# Side-chain replacements in a minibinder for a YdhG-like protein

The starting design was a 76-residue minibinder with two helices, set against a bacterial YdhG-like domain-containing protein.

Target: MGIWATAETHVASIVTDVLKSGSGGTMDPHAELDSFIDKFTPEVAALTRALLAKAIAQVPGATIPVYDNYNALAIGFGASDRVKDIIFSLAVMPRWVTLCFTWGTRLDDPGQLLGGSGSQVRHIRLHVPEAWDAPAVQDFVAQALTRADRPIDPTATGGLVIKSISAKQRPRRPA

Starting design: EKSREERERERERLRKERKEEKEEVEKEYKKKFKEAKENAKSKEEYKDKSENLLKELEFQKTLNSLAWELLDEEAQ

Structure prediction before any mutation:
């Protein structure tokens, strides 16, 4: 581990140091998200960006809370930055991206395509950007958006919010 | 391709890392709850902040469990 993890913001610029002493808006959240995505392999980073672009285009007005957590980078889509309002997430892992439905047990899944055994979250692995456009995936997304307790207002400002960055993380690239 | 012995060592390593991750997440959220209590201006504000933090923690645990299931399957 070089000085990168501890000194990056210190070395970056004096202006950003001053802004970082304030609220969570001291750094451009798009630049932060890009830096999180870049920790993954070029292949996974490209897949993530392609899926993210498709989700953003499909859900105007979404608030996009981002959690750079221990095992995965989670990019949520919801009516607010509160977890109860997150409708679905892209969970980025070292070898793949998983589309997670926060309230996945509410979805009709007669083909049993969704994974998960918990009381709430269901998921499906996406291997290529075009998987987002597959009829089954689009049906799950439409159901999730329609059945949300708090629907996303397409005229809302929305936007990225960096919610947390875990102090310790697994490597984002395979060994 | 990996030998059985190598896969068993990898699974044990992952279980140890999962325990460490659980401890780190608990430590992180204990700090967040403490800060919310110290910074809240009322009982109502603290209740709202703490309810949101509980849901964040549960969400993170769910995503982390998914990640560990897939990593454990890979180590099989």
């Amino acid at each position: 581990m070089g000085i990168w993890a501890t000194a990056e913001t210190h070395v970056a610029s004096i202006v950003t140091d001053v802004l970082k002493s304030g609220s969570g808006g001291t750094m451009d959240p798009h630049a932060e998200l890009d830096s999180f995505i870049d920790k993954f392999t070029p292949e996974v980073a490209a897949l993530t960006r392609a899926l993210l672009a498709k989700a953003i285009a499909q859900v105007p007005g979404a608030t996009i809370p981002v959690y750079d957590n221990y095992n995965a980078l989670a990019i949520g889509f919801g009516a607010s930055d509160r977890v109860k309002d997150i409708i679905f997430s892209l969970a980025v892992m070292p070898r793949w991206v998983t589309l997670c439905f926060t309230w996945g047990t509410r979805l009709d899944d007669p083909g049993q395509l969704l994974g998960g055994s918990g009381s709430q979250v269901r998921h499906i692995r996406l291997h290529v950007p075009e998987a987002w456009d597959a009829p089954a995936v689009q049906d799950f997304v439409a159901q999730a958006l329609t059945r949300a307790d708090r629907p996303i207002d397409p005229t809302a400002t929305g936007g990225l919010v960096i919610k947390s960055i875990s102090a310790k993380q697994r490597p984002r690239r395979p060994a | 391709e990996k030998s059985r012995e190598e896969r068993e060592r990898e699974r044990e390593r992952l279980r140890k890392e999962r325990k460490e991750e659980k401890e780190e997440v608990e430590k992180e959220y204990k700090k967040k709850f403490k800060e919310a209590k110290e910074n809240a201006k009322s009982k109502e504000e603290y209740k709202d902040k703490s309810e949101n933090l509980l849901k964040e923690l549960e969400f993170q645990k769910t995503l982390n469990s998914l990640a560990w299931e897939l990593l454990d399957e890979e180590a099989q």

The binder's second helix made most of the contacts, running from the target's Arg82 and Val83 past Val121 to Met93, Arg95 and Trp96. Its first helix added salt bridges to the target's Lys168 and Arg170. All structures and binding effects here, however believable, were computed rather than measured.

Each variant was compared with the incumbent, the best design up to that point. Replacements always refer to binder residues.

## Glu17 to Arg, Glu24 to Asn, Glu56 to Asn and Glu74 to Pro

Glu17 and Glu74 formed salt bridges with the target's Arg170 and Arg95, Glu24 grazed its Lys168, and Glu56 lay against its Tyr67 and Val83. Together the replacements were predicted to weaken binding. No reliable pose emerged, and no single change could be blamed.

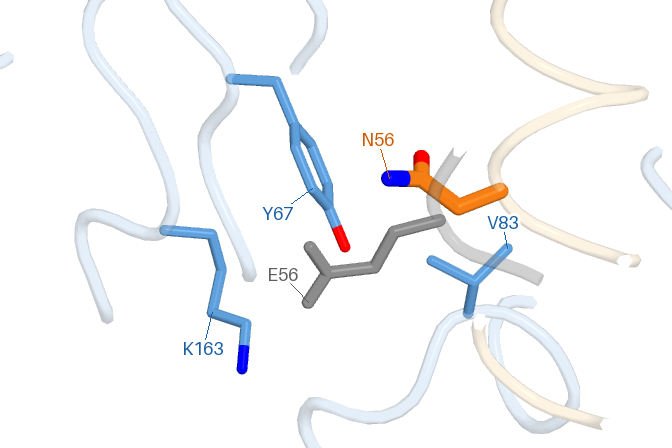
Glu56 to Asn near the target's Tyr67, Val83 and Lys163, with the old side chain gray, the new one orange and target residues blue. In every panel, a dashed line is a polar contact in that particular model; only those that persist from model to model count as bonds in the text.

## Ala67 to Met

Ala67 rested on the target's Asn71 and Met93. With methionine there, predicted affinity fell. The binder's placement was too uncertain for contacts to explain why.

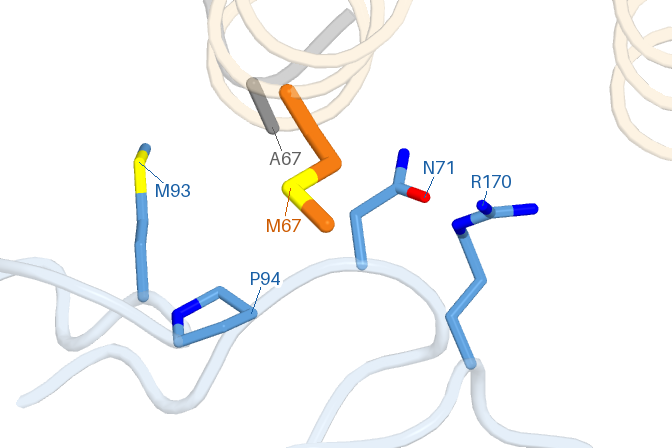
Ala67 to Met beside the target's Asn71, Met93, Pro94 and Arg170.

## Lys55 to Met

Lys55 lay against the target's Val83 and Lys84. This replacement was predicted to boost binding greatly, and the variant became the incumbent. Met55 nestled among the target's Lys84, Thr102, Trp103 and Gln120. The binder's Glu51 and Asn52 gained contacts with Lys84, although its Glu20 lost the bridge to Lys168. Methionine probably removed repulsion from Lys84 while offering a flexible, nonpolar chain to Trp103.

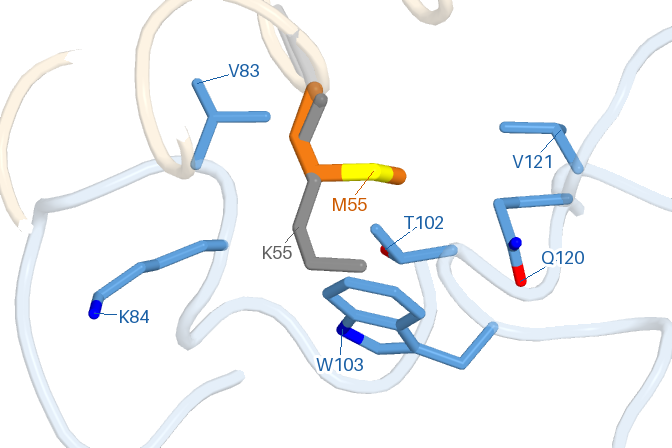
Lys55 to Met among the target's Lys84, Thr102, Trp103 and Gln120, with the old binder laid onto the new pose.

## Glu21 to Ala

Glu21 touched the target's Tyr70 and paired with its Arg170. The predicted effect was negative. Ala21 made no lasting contact, and the binder's Gln60 lost a hydrogen bond to the target's Asn69. Alanine was probably too short to reach Tyr70.

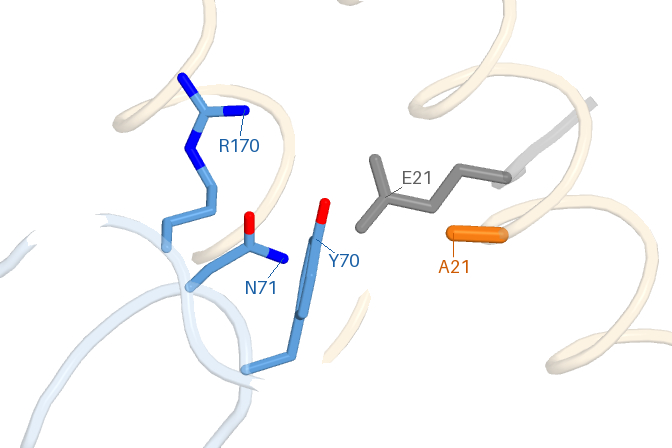
Glu21 to Ala near the target's Tyr70, Asn71 and Arg170.

## Asp48 to Gln

Asp48 bridged the target's Arg82 and Lys84. Predicted affinity fell sharply. Gln48 held neither partner, and the binder's Glu51 and Asn52 also let go of Lys84. The negative charge seemed to have anchored a small network.

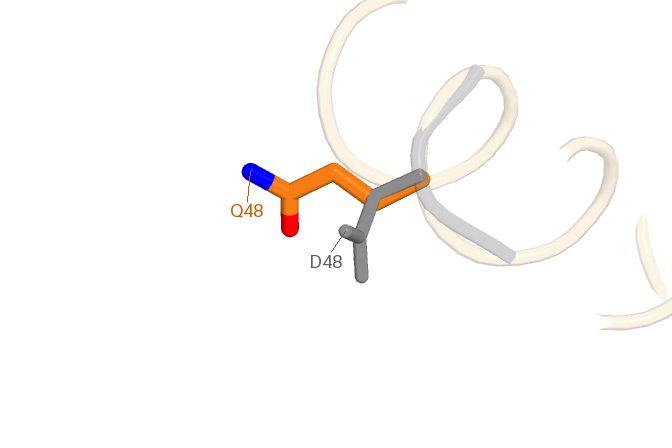
Asp48 to Gln, with the old binder laid onto the new pose and no target residue close enough to draw.

## Glu58 to Ala

Glu58 sat against the target's Gly118 and Val121, hydrogen-bonding to Ser119 and to the backbone from Ser119 through Val121. The replacement was computed to be strongly unfavorable. Ala58 lost all these contacts, and several bonds to the target's Lys84 disappeared too. A carboxylate can accept hydrogen bonds from several backbone amides at once, which likely made glutamate a good match for this loop.

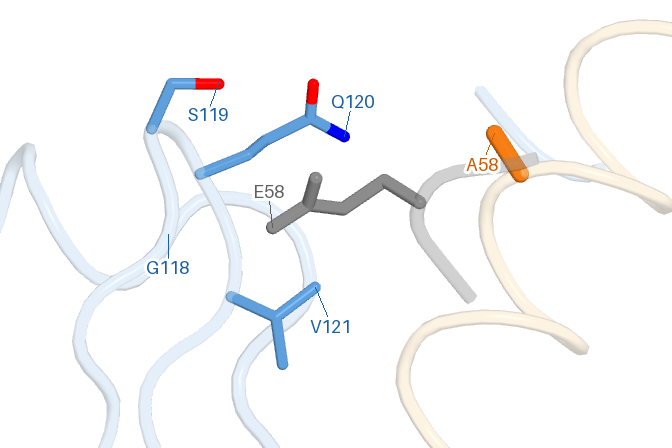
Glu58 to Ala beside the target's Gly118, Ser119, Gln120 and Val121.

## Glu21 to Val, Glu56 to Lys, Thr62 to Ser and Glu74 to Pro

Glu21 contacted the target's Tyr70 and Arg170, Glu56 its Val83, Thr62 its Val121, and Glu74 its Arg95. The set was predicted to diminish binding severely. The variant had no dependable pose, so lost charge pairs and a proline in the helix were only possible causes.

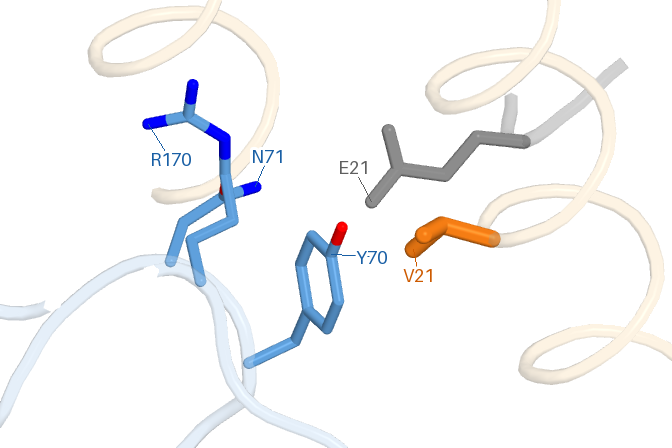
Glu21 to Val near the target's Tyr70, Asn71 and Arg170.

## Ala67 to Met, alongside Met55

In the incumbent, Ala67 touched only the target's Asn71. Predicted affinity rose with the replacement, and Met67 was carried forward. It reached the target's Met93, Pro94 and Arg170 as well as Asn71. Since the same replacement had been computed as unfavorable in the starting design, Met55 had perhaps settled the helix where the longer side chain could fit.

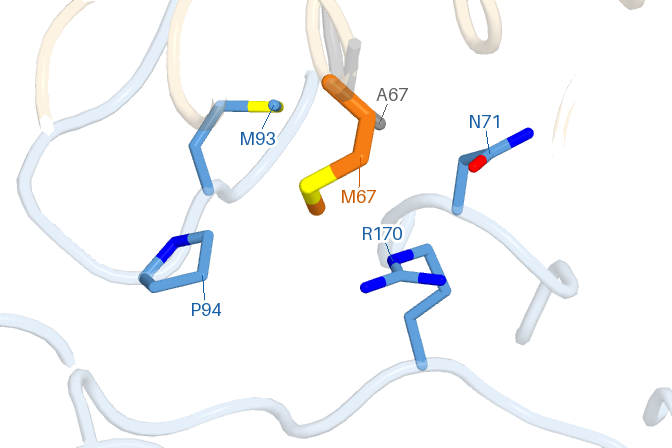
Ala67 to Met among the target's Asn71, Met93, Pro94 and Arg170.

## Glu17 to Arg

Glu17 formed a salt bridge with the target's Arg170. Reversing its charge left predicted affinity about the same, and the incumbent stayed. Arg17 sat near the like-charged Arg170, but the binder's Glu21 picked up a bridge to that residue, possibly compensating.

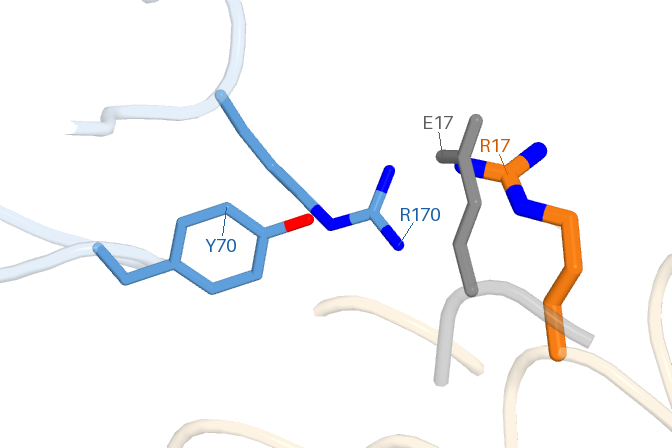
Glu17 to Arg near the target's Tyr70 and Arg170.

## Arg7 to Lys, Phe59 to Leu, Leu70 to Tyr and Ala75 to Leu

Phe59 lay on the target's Tyr67 and Ala74, and Leu70 on its Pro94 and Trp96, while Arg7 and Ala75 had no stable contacts. The combination was predicted to strengthen binding, and all four replacements were kept. Leu59 met the target's Val83, and the binder's Tyr70 spread over Pro94, Arg95 and Trp96. Lys7 and Leu75 stayed out of contact. The broad aromatic ring may have helped, but no variant isolated its contribution.

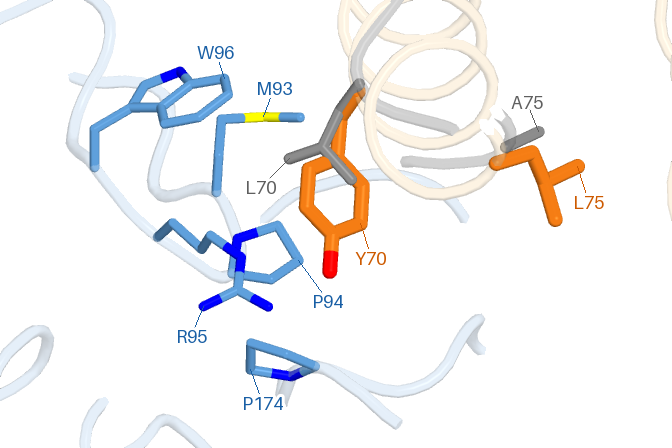
Leu70 to Tyr and Ala75 to Leu, with the target's Pro94, Arg95, Trp96 and Pro174.

## Glu73 to Pro

Glu73 paired with the target's Arg125. Proline here was computed to be unfavorable. That bridge vanished, as did the one from the binder's Glu74 to the target's Arg95. Proline carries no charge and cannot donate a helical hydrogen bond, so it may also have disturbed the end of the helix.

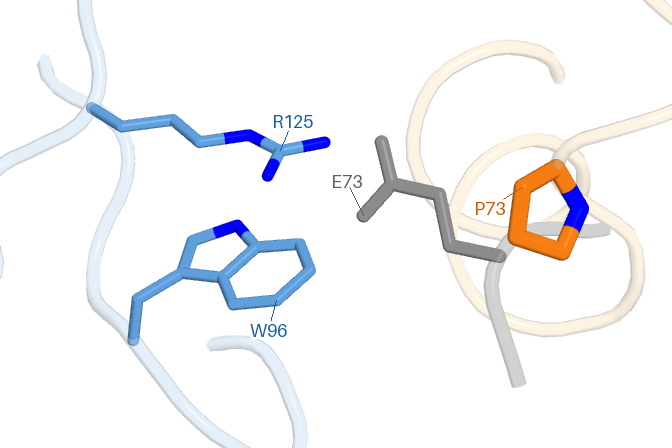
Glu73 to Pro near the target's Trp96 and Arg125.

## Glu12 to Lys, Glu21 to Leu, Glu23 to Lys and Met67 to Ala

Glu12 and Glu23 had no persistent target contacts. Glu21 bonded to the target's Tyr70, Asn71 and Arg170, and Met67 covered its Asn71, Met93, Pro94 and Arg170. The predicted effect was roughly neutral, and the incumbent remained. Ala67 kept only Asn71, while Leu21 still leaned on the target's Tyr70, now joined by the binder's Glu17. These contacts may have offset the losses, and they suggested that reach mattered more than charge at position 21.

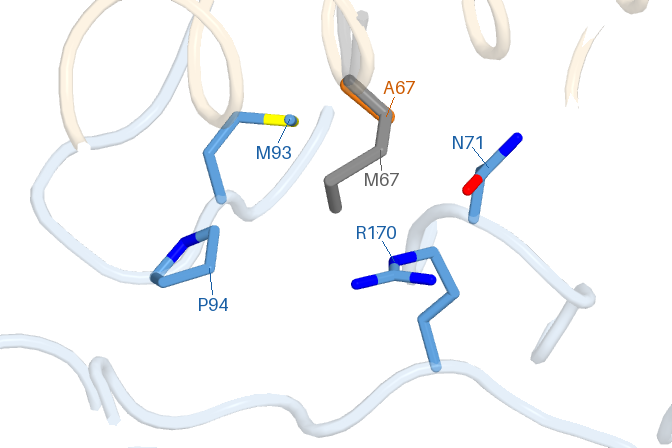
Met67 to Ala beside the target's Asn71, Met93, Pro94 and Arg170.

## Lys49 to Arg

Lys49 only brushed the target's Arg82. Predicted affinity was essentially unchanged, so lysine stayed. Arg49 was just as peripheral and had the same charge, which probably left little to alter.

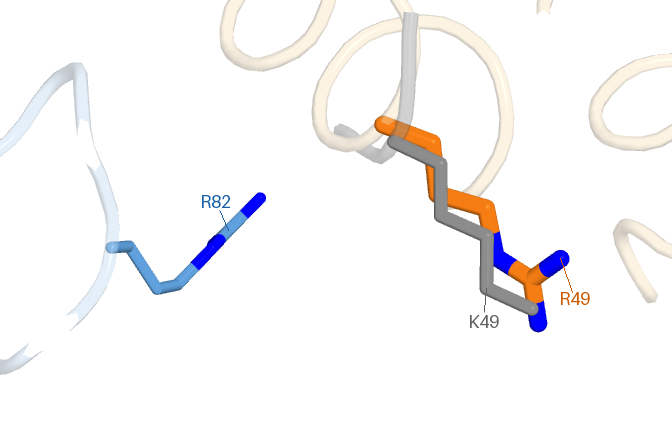
Lys49 to Arg near the target's Arg82.

## Leu14 to Tyr, Met55 to Tyr, Met67 to Phe and Glu73 to Phe

Leu14 skimmed the target's Arg170, the methionines occupied their sites by its Trp103 and Met93, and Glu73 bridged its Arg125. These replacements were predicted to weaken binding considerably. Tyr14 remained marginal, Tyr55 lost the target's Thr102, Phe67 lost its Met93, and Phe73 traded the salt bridge for contact with its Arg95 and Trp96. Rigid rings may have fitted less well than flexible methionines, though the changes could not be separated.

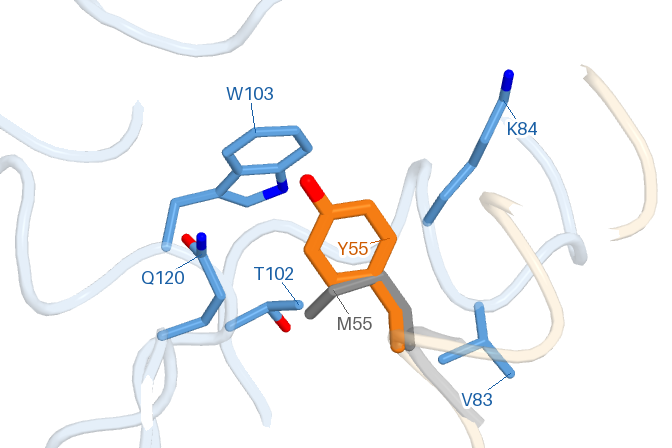
Met55 to Tyr among the target's Lys84, Thr102, Trp103 and Gln120.

## Asp48 to Glu, Met55 to Tyr, Glu73 to Gln and Glu74 to Tyr

Asp48 held the target's Arg82 and Lys84, Met55 sat by its Trp103, and Glu73 and Glu74 paired with its Arg125 and Arg95. Predicted affinity fell steeply. Glu48 bridged only Arg82, and Tyr55 lost the target's Thr102 and Gln120. Gln73 made a hydrogen bond in place of its salt bridge, while Tyr74 lay on the target's Arg95 and Trp96. The binder's Glu58 also lost two backbone bonds. Tyr55, shared with the previous variant, was a suspect but was never tested alone.

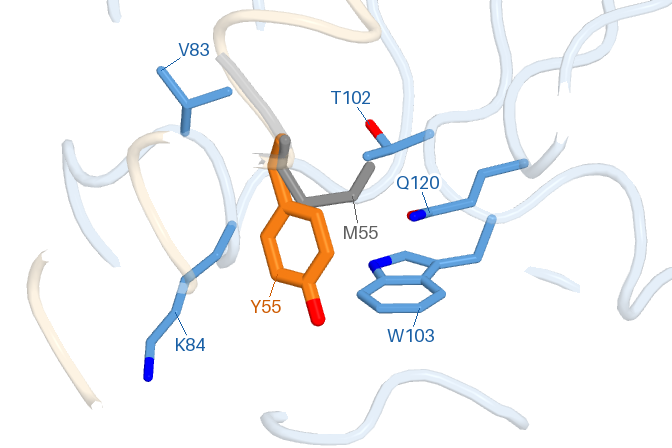
Met55 to Tyr beside the target's Val83, Lys84, Thr102, Trp103 and Gln120.

## The resulting design

The best design carried Lys7, Met55, Leu59, Met67, Tyr70 and Leu75. Its predicted affinity was far above that of the start, and its interface was modelled with confidence.

Final design: EKSREEKERERERLRKERKEEKEEVEKEYKKKFKEAKENAKSKEEYKDKSENLLMELELQKTLNSLMWEYLDEELQ

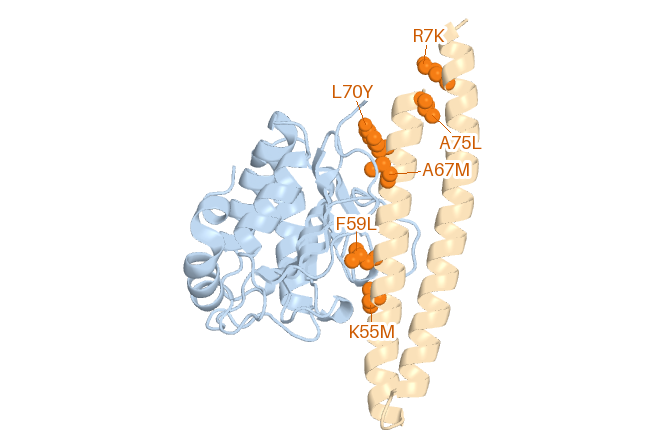
The whole final complex, with the target pale blue, the binder pale orange and side chains that differ from the start as orange spheres.

## What the predictions favored

The clearest preferences lay on the binder's second helix: aspartate at 48 for the target's Arg82 and Lys84, methionine at 55 beside its Trp103, and glutamate at 58 for its Ser119 to Val121 backbone. Methionine at binder position 67 was favored once Met55 was present, though a combined variant did without it. Leu59 and Tyr70 in the binder were supported only as part of a group.

The predictions also favored acidic residues at binder positions 73 and 74, facing the target's Arg125 and Arg95, though the support for 74 was indirect. Position 21 appeared to need a side chain long enough to reach the target's Tyr70, while 17 and 49 tolerated arginine.

The binder choices to avoid were lysine at 55, glutamine at 48, alanine at 21 or 58, and proline at 73. Tyrosine at 55 and proline at 74 deserved caution, having appeared only in combinations predicted to weaken binding.